# Reading an antibody interface on UPF0235 protein I41_22830

The target is UPF0235 protein I41_22830 from Pirellulales, possibly a single domain of it. Its site spans strands, adjoining loops and a short helical stretch. All structures and changes in binding described here are predictions, not measurements.

Target sequence: MTPLESHPQGAVIRVKARPGARRNALAGHHDGALRVDVTAAPEKGKANDAIIVLLAKSFGIAKSSIELISSPANPQKRFLLAGVDLAAVEKRLSELL

Starting antibody Fv: VH: QVQLLESGAVLARPGTSVKISCKASGFTFTKYGIHWVKQRPGQGLEWIGGNNPVNGKIMYDPKFQGRVTITADTSTSTVFMELSSLRSEDTAVYYCARLSRVSFDYWGQGTLVTVSS VL: DIQMTQSPSSLSASVGDRVTITCKASQDISGFLSWYQQKPEKAPKSLIYYTDSLADGVPSRFSGSGSGTDYTLTISSLQPEDFATYYCLQTRTYTYTFGGGTKVEIK

Backbone model:
């Protein structure tokens, strides 16, 4: 089950964060969510900002093209990747994992 | 602070056209789509159309296709909606709204268009 | 097009009441559902985005829930400023469609 879903505005990616990790890194996926390690604490939105930076770098897109669309405190995180082609981001994700 | 400021009320005759504007401020204009929503007196909200700022594509509700043109001027951070061949059922308040988080987070104050003979 | 059936069309309630408003989509909208509040002669105001996420500055007495085709807005303890008309919007796919609205009136 892919963590990616198409949308008219681009693609949506489901993310489950592990805050307080040693590194910011993609850590595989399971049950339709991308697992992401972040060094930032889980509070104050710092984990969400770190995830945006990591996703932007990983997919080669601008940080401004990435929006958290679920509640900031929700551990089941959803990010809009604006203006992307779903097939391209799926391919890139498979290369990174 | 995000602001969407719409042009003033319009009184128009049937069969003519109207062009209304929505000036954006307080955010990066090219990052967000600006969409238009119609509300007839005493009625609900109806989506007309909007732009995708990444690819420049404009999508319309099919019932407005052919009579509505949405355009933007990046140099003035302004989105326009032109509605042609006006009829009485076009009498409504027209809102512009910013699409963010796949929802409309900020709205203009509305422009009343009145179509009367 | 995805049809949004919002119910009830109107309701009467007292301050302090729990109010529940529902929207049913004609097909799965995967949580791409937002809620808006509109007072007479005012622009709509964002309340909830993506099913259950509170918009900035919205009081915690507002909550959203749902999945698939069925979505709910709840006001846990109605306040005087909450008498208004409420709309849902699906943004899963074009054409974006609003529910018909629910007018919440003082009893």
């Amino acid at each position: 089950m892919t963590p990616l879903e198409s949308h008219p505005q681009g693609a949506v990616i489901r993310v489950k964060a592990r805050p307080g990790a040693r590194r910011n890194a993609l850590a595989g996926h399971h049950d339709g969510a991308l697992r992401v390690d972040v060094t930032a604490a889980p509070e104050k939105g710092k984990a969400n900002d770190a995830i945006i930076v990591l996703l932007a770098k990983s997919f080669g897109i601008a940080k401004s093209s990435i929006e958290l669309i679920s509640s900031p405190a929700n551990p089941q995180k959803r990010f809009l990747l604006a203006g992307v082609d779903l097939a391209a981001v799926e391919k890139r994700l498979s290369e990174l994992l | 602070q995000v602001q969407l400021l719409e042009s003033g009320a319009v009184l128009a005759r049937p069969g003519t056209s109207v062009k209304i504007s929505c000036k954006a401020s307080g955010f990066t204009f090219t990052k967000y789509g600006i969409h238009w929503v119609k509300q007839r007196p005493g009625q609900g909200l109806e989506w007309i159309g909007g732009n995708n700022p990444v690819n420049g594509k404009i999508m319309y509700d099919p019932k407005f296709q052919g009579r509505v043109t949405i355009t933007a001027d990046t140099s003035t951070s302004t989105v326009f909606m032109e509605l042609s061949s006006l009829r009485s059922e076009d009498t409504a308040v027209y809102y512009c709204a910013r699409l963010s988080r796949v929802s409309f987070d900020y709205w203009g104050q509305g422009t009343l268009v009145t179509v009367s003979s | 097009d995805i049809q949004m059936t919002q119910s009830p069309s109107s309701l009467s309630a007292s301050v302090g009441d729990r109010v529940t408003i529902t929207c049913k989509a004609s097909q799965d909208i995967s949580g791409f559902l937002s809620w808006y509040q509109q007072k007479p002669e005012k622009a709509p105001k964002s309340l909830i985005y993506y099913t259950d996420s509170l918009a900035d500055g919205v009081p915690s007495r507002f909550s959203g829930s749902g999945s698939g085709t069925d979505y709910t807005l709840t006001i846990s303890s109605l306040q005087p400023e909450d008498f208004a008309t409420y709309y849902c919007l699906q943004t899963r796919t074009y054409t974006y469609t609003f529910g018909g609205g629910t007018k919440v009136e003082i009893k």

Numbering is sequential along each chain. Binder residues are marked HC (heavy chain) or LC (light chain), and unmarked residues are the target's.

## Around Ile69 and Glu67

What does LC Y49N+Y50G, in the framework and CDR-L2, do? It is expected to reduce affinity sharply. Both tyrosines rest against Ile69, and LC Tyr50 also packs against and hydrogen-bonds to Arg78. LC Asn49 makes no lasting contact, LC Gly50 only grazes the surface, and the CDR-H3 bonds to Glu67 disappear. Removing both rings probably uncovers a hydrophobic patch.

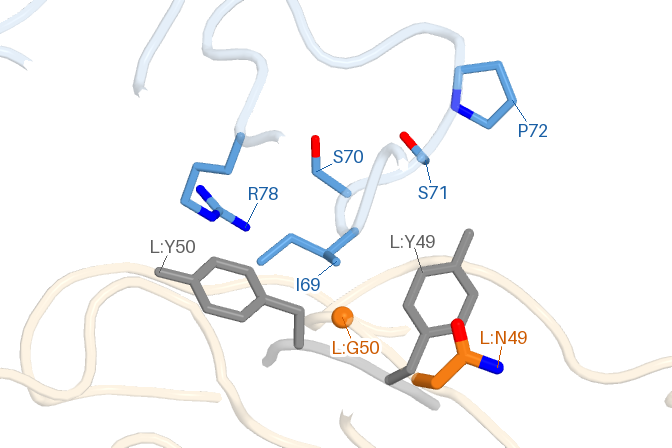
LC Y49N+Y50G near Ile69 and Arg78, with old side chains gray, new ones orange and target residues blue. Dashes in these pictures mark polar contacts in a single prediction; the text counts only contacts that most of the models share.

How does HC V54S+R101M, in CDR-H2 and CDR-H3, fare? The calculation strongly disfavors it. HC Val54 packs against Ala82 and Gly83, whereas serine hardly reaches Gly83. HC Met101 lies against Glu67 and Leu80 but lacks the arginine's Ile69 contact and backbone bond to Glu67. Losing positive charge beside a glutamate may contribute.

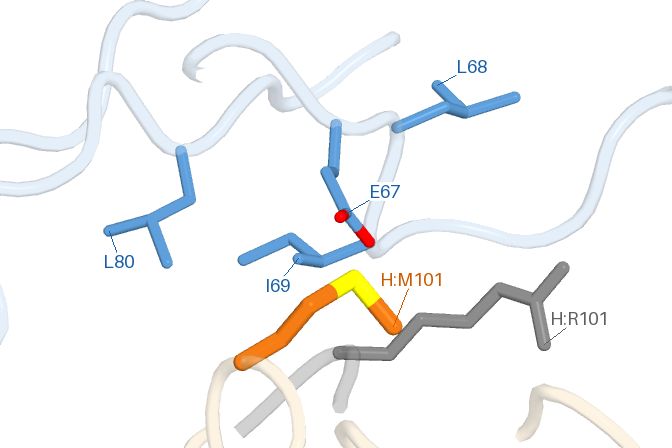
HC R101M beside Glu67, Ile69 and Leu80.

What about HC V54G+R101K with LC R92T in CDR-L3? Affinity is expected to fall. HC Lys101 keeps the backbone bond to Glu67 and adds a bond to Leu68, but HC Gly54 gives up the valine's packing. LC Thr92 loses the arginine's salt bridge with Glu5 and hydrogen bond to the Ser6 backbone. Either shortened side chain could be responsible.

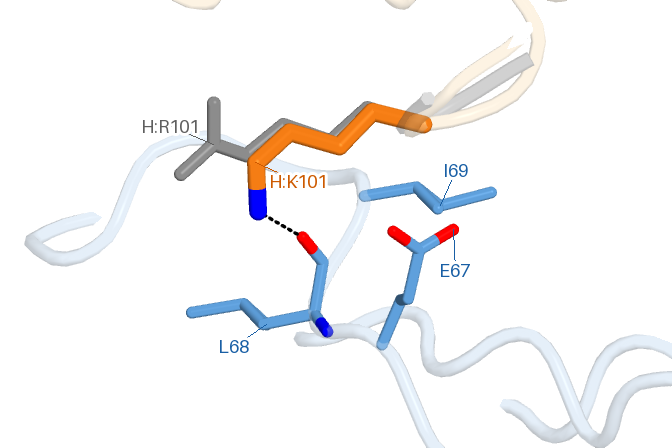
HC R101K beside Glu67, Leu68 and Ile69.

## The Glu5–Gln9 stretch and Ser71

What follows from LC S30G+R92G, in CDR-L1 and CDR-L3? A large loss of affinity is expected. Both original side chains engage Glu5, which glycine cannot do in the same way. The variant has no reliable predicted pose, so its contacts are unknown.

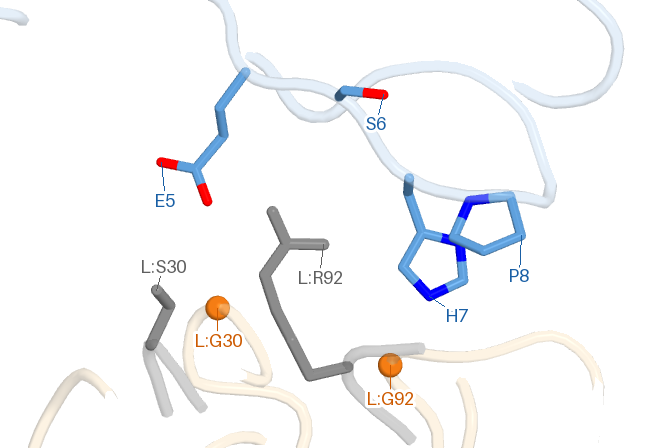
LC S30G+R92G near Glu5, Ser6 and His7.

How is HC L99R in CDR-H3 with LC S53W in CDR-L2 judged? It is heavily disfavored by the calculation. HC Leu99 normally rests on Gln9, and LC Ser53 bonds to the Ser71 backbone. The larger replacements might crowd these spots, but the pose is too uncertain to tell.

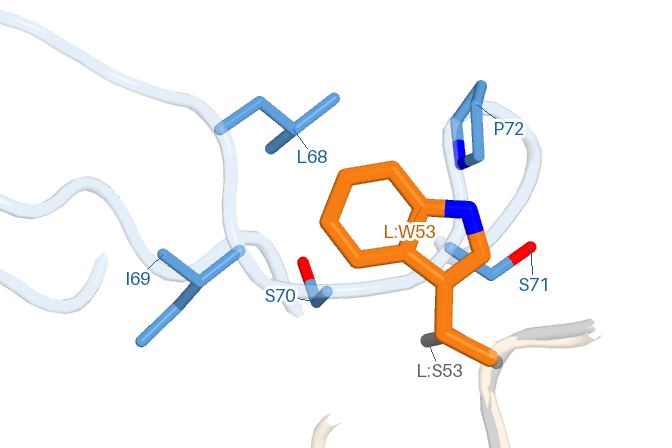
LC S53W near Ile69, Ser70 and Ser71, with the variant overlaid on the earlier design's pose.

What happens with LC F32Y+S53H, in CDR-L1 and CDR-L2? The pair is expected to reduce affinity. LC Tyr32 retains the phenylalanine's packing on His7 and Val12 and adds a hydrogen bond to Glu5, while LC Ser30 and LC Arg92 lose their links to that glutamate. LC His53 bonds to the backbone of Ser70 instead of Ser71. The two effects cannot be separated here.

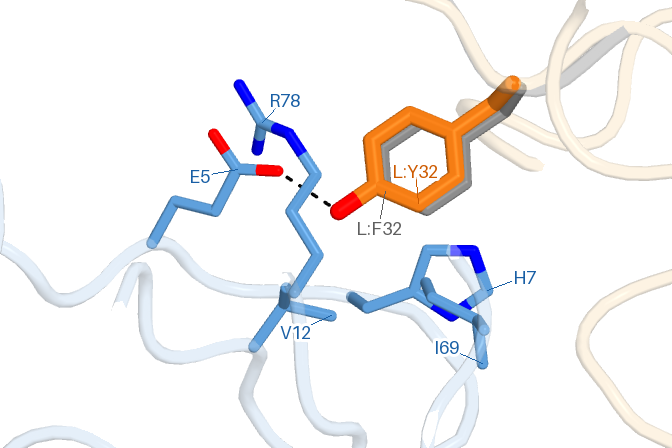
LC F32Y beside Glu5, His7 and Val12.

## Ser64, Glu67 and the His7 region

What comes of HC K31R+R101K, in CDR-H1 and CDR-H3? The calculation favors it, making it the best design so far. Both swaps preserve positive charge. HC Arg31 touches Ser64 as the lysine did, and HC Lys101 keeps the backbone bond to Glu67 but leaves Ile69. These contacts do not explain the gain.

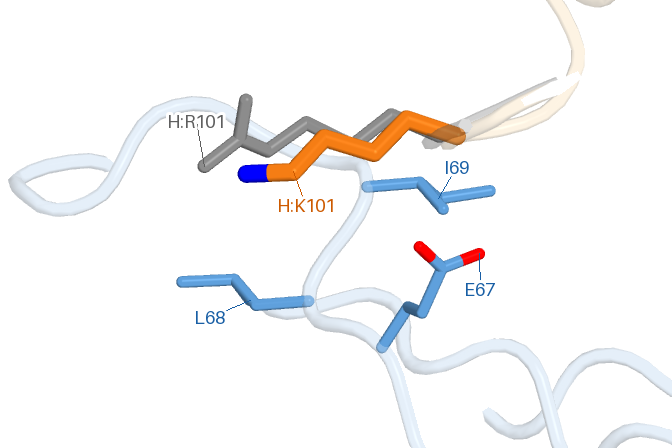
HC R101K next to Glu67 and Ile69.

On this background, what does LC F32Y+Y96F, in CDR-L1 and CDR-L3, do? It is expected to enhance affinity, and both swaps carry forward. The hydroxyl of LC Tyr32 again finds Glu5. LC Phe96 packs against Pro8, which the tyrosine only brushed, and HC Leu99 gains a backbone bond to Gln9. LC Arg92 loses its Glu5 salt bridge, so that link appears dispensable. The result also casts suspicion on LC His53 in the earlier pairing, though the backgrounds differ.

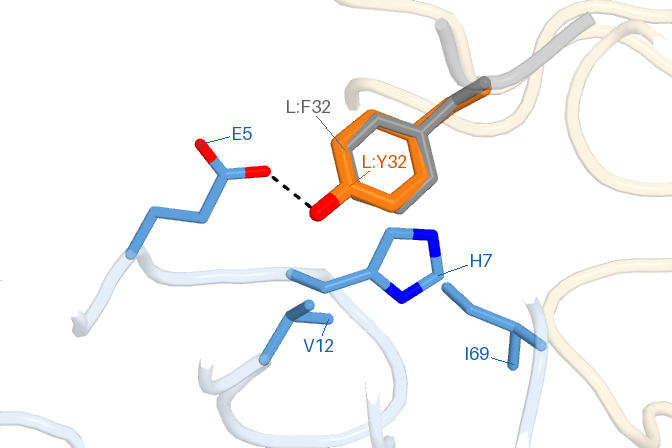
LC F32Y with Glu5, His7, Val12 and Ile69.

Where does HC R31K+Y32W in CDR-H1 with LC S53E lead? Predicted affinity drops. HC Arg31 by now bonds to Ser64 and Ser65, while lysine reaches only Ser64. HC Trp32 packs on Glu67, which the tyrosine scarcely met. LC Glu53 keeps only the second of the serine's backbone bonds to Ile69 and Ser71. The added packing seemingly fails to repay the lost bonds.

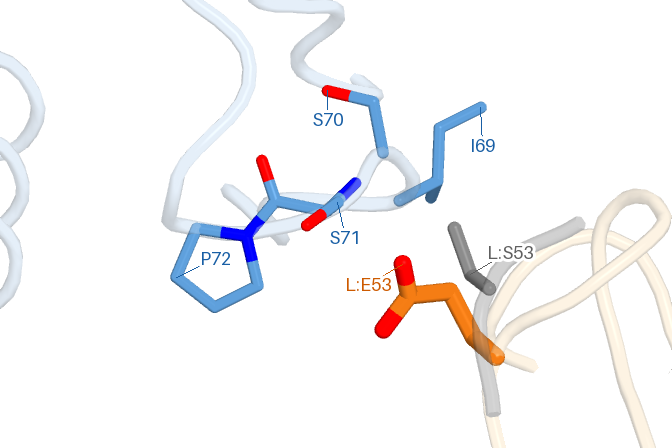
LC S53E beside Ile69, Ser70 and Ser71.

## Ile69 and the nearby backbone

How does LC Y49L+R92Y compare with the best design so far? Affinity is expected to be much lower. Although hydrophobic, LC Leu49 does not maintain the tyrosine's contact with Ile69. LC Tyr92 loses the Ser6 bond, and CDR-H3 loses backbone bonds to Gln9 and Glu67. Shape and reach probably matter as much as hydrophobicity.

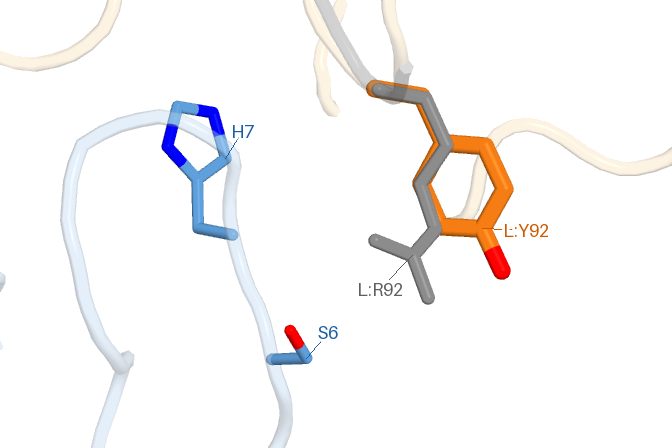
LC R92Y near Ser6 and His7.

What is the effect of HC L99I+V102L within CDR-H3? The calculation disfavors it. HC Leu102 touches His7, Ile69 and Leu80 just as valine does, but both swapped positions lose their backbone bonds to Gln9, and HC Ile99 hardly touches that residue. Altered branching may shift the loop.

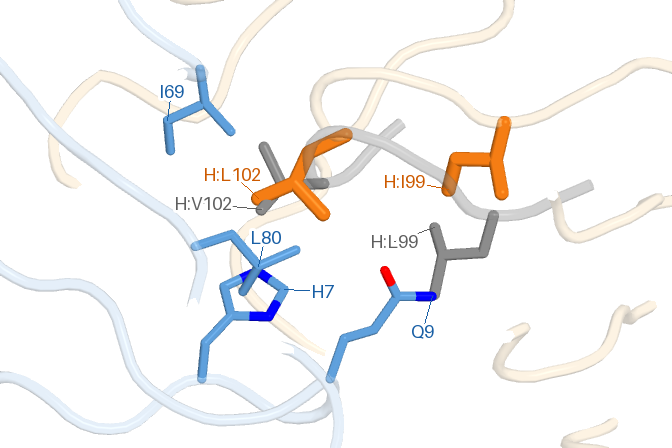
HC L99I+V102L among His7, Gln9, Ile69 and Leu80.

And LC S53D+R92K? This trial is expected to reduce affinity greatly. LC Asp53 keeps the Ser71 bond but loses the one to Ile69, perhaps because a carboxylate cannot donate hydrogen bonds as a hydroxyl does. LC Lys92 preserves the charge but misses Ser6, suggesting that arginine's reach and bonding geometry count.

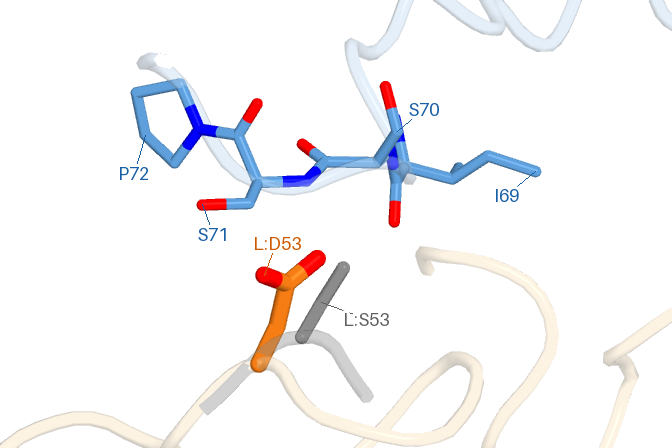
LC S53D beside Ile69, Ser70 and Ser71.

## The Gly83 loop and the His7 region

What results from HC V54L with LC G31L+Y94W, in CDR-L1 and CDR-L3? Predicted affinity rises, and all three swaps enter the best design so far. HC Leu54 extends the valine's Gly83 contact to Val84 and Asp85, and neighboring HC Pro53 settles against Gln9 and Gly83. LC Trp94 rests on Pro8 as tyrosine did, while LC residue 31 has no persistent contact before or after. Broader CDR-H2 packing is a plausible cause, but no swap is isolated.

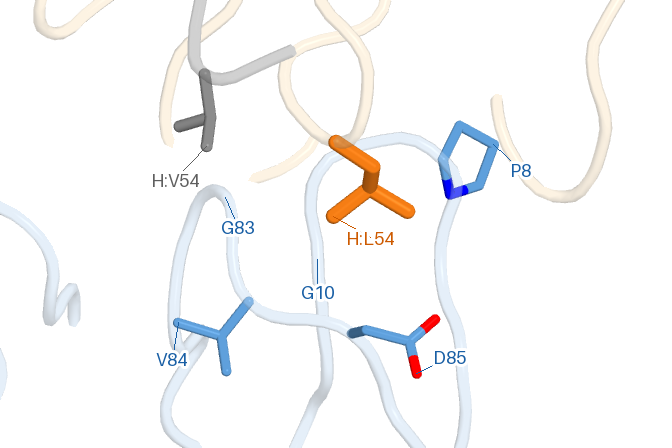
HC V54L near Gly83, Val84 and Asp85, with the old binder overlaid on the new pose.

What do HC R31H and LC T91E, in CDR-L3, do together? They are strongly disfavored by the calculation. HC Arg31 bonds to Ser64, and LC Thr91 bonds to His7 through both backbone and side chain. Histidine may be too short and glutamate too long, but no dependable pose is available to check.

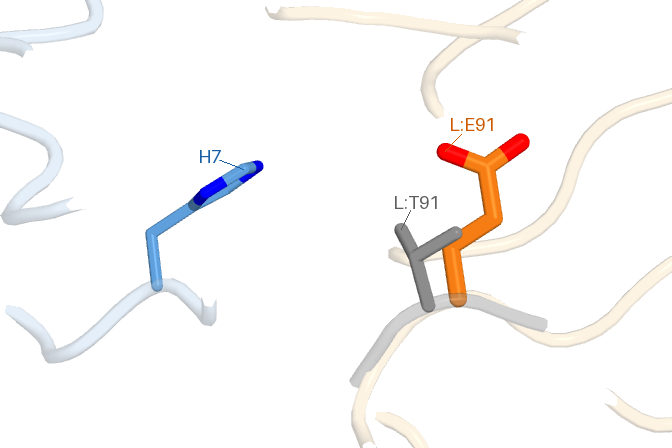
LC T91E beside His7.

How does LC Y32L+Y49R turn out? A steep fall in affinity is expected. The swaps remove one ring lying against Glu5, His7 and Val12, and another against Ile69. Lost aromatic packing is a reasonable guess, though the variant's placement is uncertain.

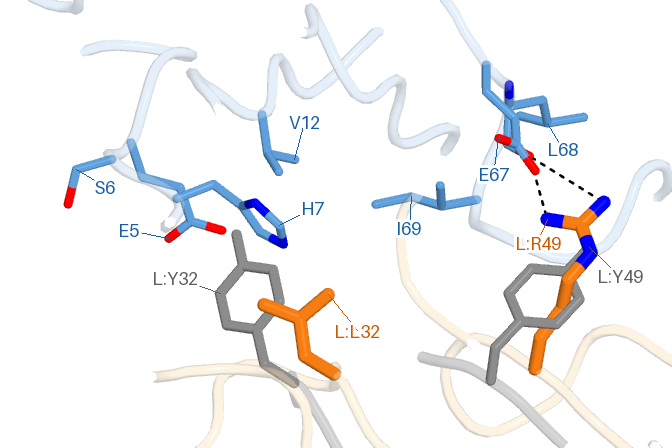
LC Y32L+Y49R near Glu5, His7, Val12 and Ile69.

## What the target wants

The best design overall carries HC K31R+V54L+R101K and LC G31L+F32Y+Y94W+Y96F. The calculation favors it greatly over the start and models its interface with confidence.

Its sequence: VH: QVQLLESGAVLARPGTSVKISCKASGFTFTRYGIHWVKQRPGQGLEWIGGNNPLNGKIMYDPKFQGRVTITADTSTSTVFMELSSLRSEDTAVYYCARLSKVSFDYWGQGTLVTVSS VL: DIQMTQSPSSLSASVGDRVTITCKASQDISLYLSWYQQKPEKAPKSLIYYTDSLADGVPSRFSGSGSGTDYTLTISSLQPEDFATYYCLQTRTWTFTFGGGTKVEIK

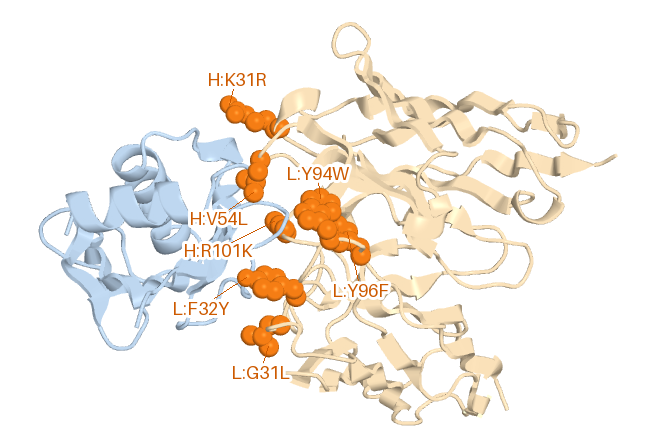
The whole final complex, with the target pale blue, the binder pale orange and side chains that differ from the start as orange spheres.

Every trial combines swaps, so preferences at single positions are inferences. The predictions favor aromatic rings across the site: LC Tyr49 and LC Tyr50 on Ile69, LC Tyr32 on His7 and Val12 with its hydroxyl toward Glu5, and LC Trp94 and LC Phe96 on Pro8. They favor aliphatic side chains at HC Leu54, against the Gly83 loop, and at HC Leu99 and HC Val102, whose backbones bond to Gln9.

Among polar positions, they favor HC Arg31 at Ser64, HC Ser100 and HC Lys101 at Glu67, and LC Arg92 at Ser6. Small hydroxyl side chains suit LC Ser53, by the Ile69 and Ser71 backbone, and LC Thr91, by His7.

The predictions argue against removing the interface rings, shrinking HC residue 54, replacing LC Arg92, altering side-chain branching in CDR-H3, or putting bulky or acidic residues at LC positions 53 and 91.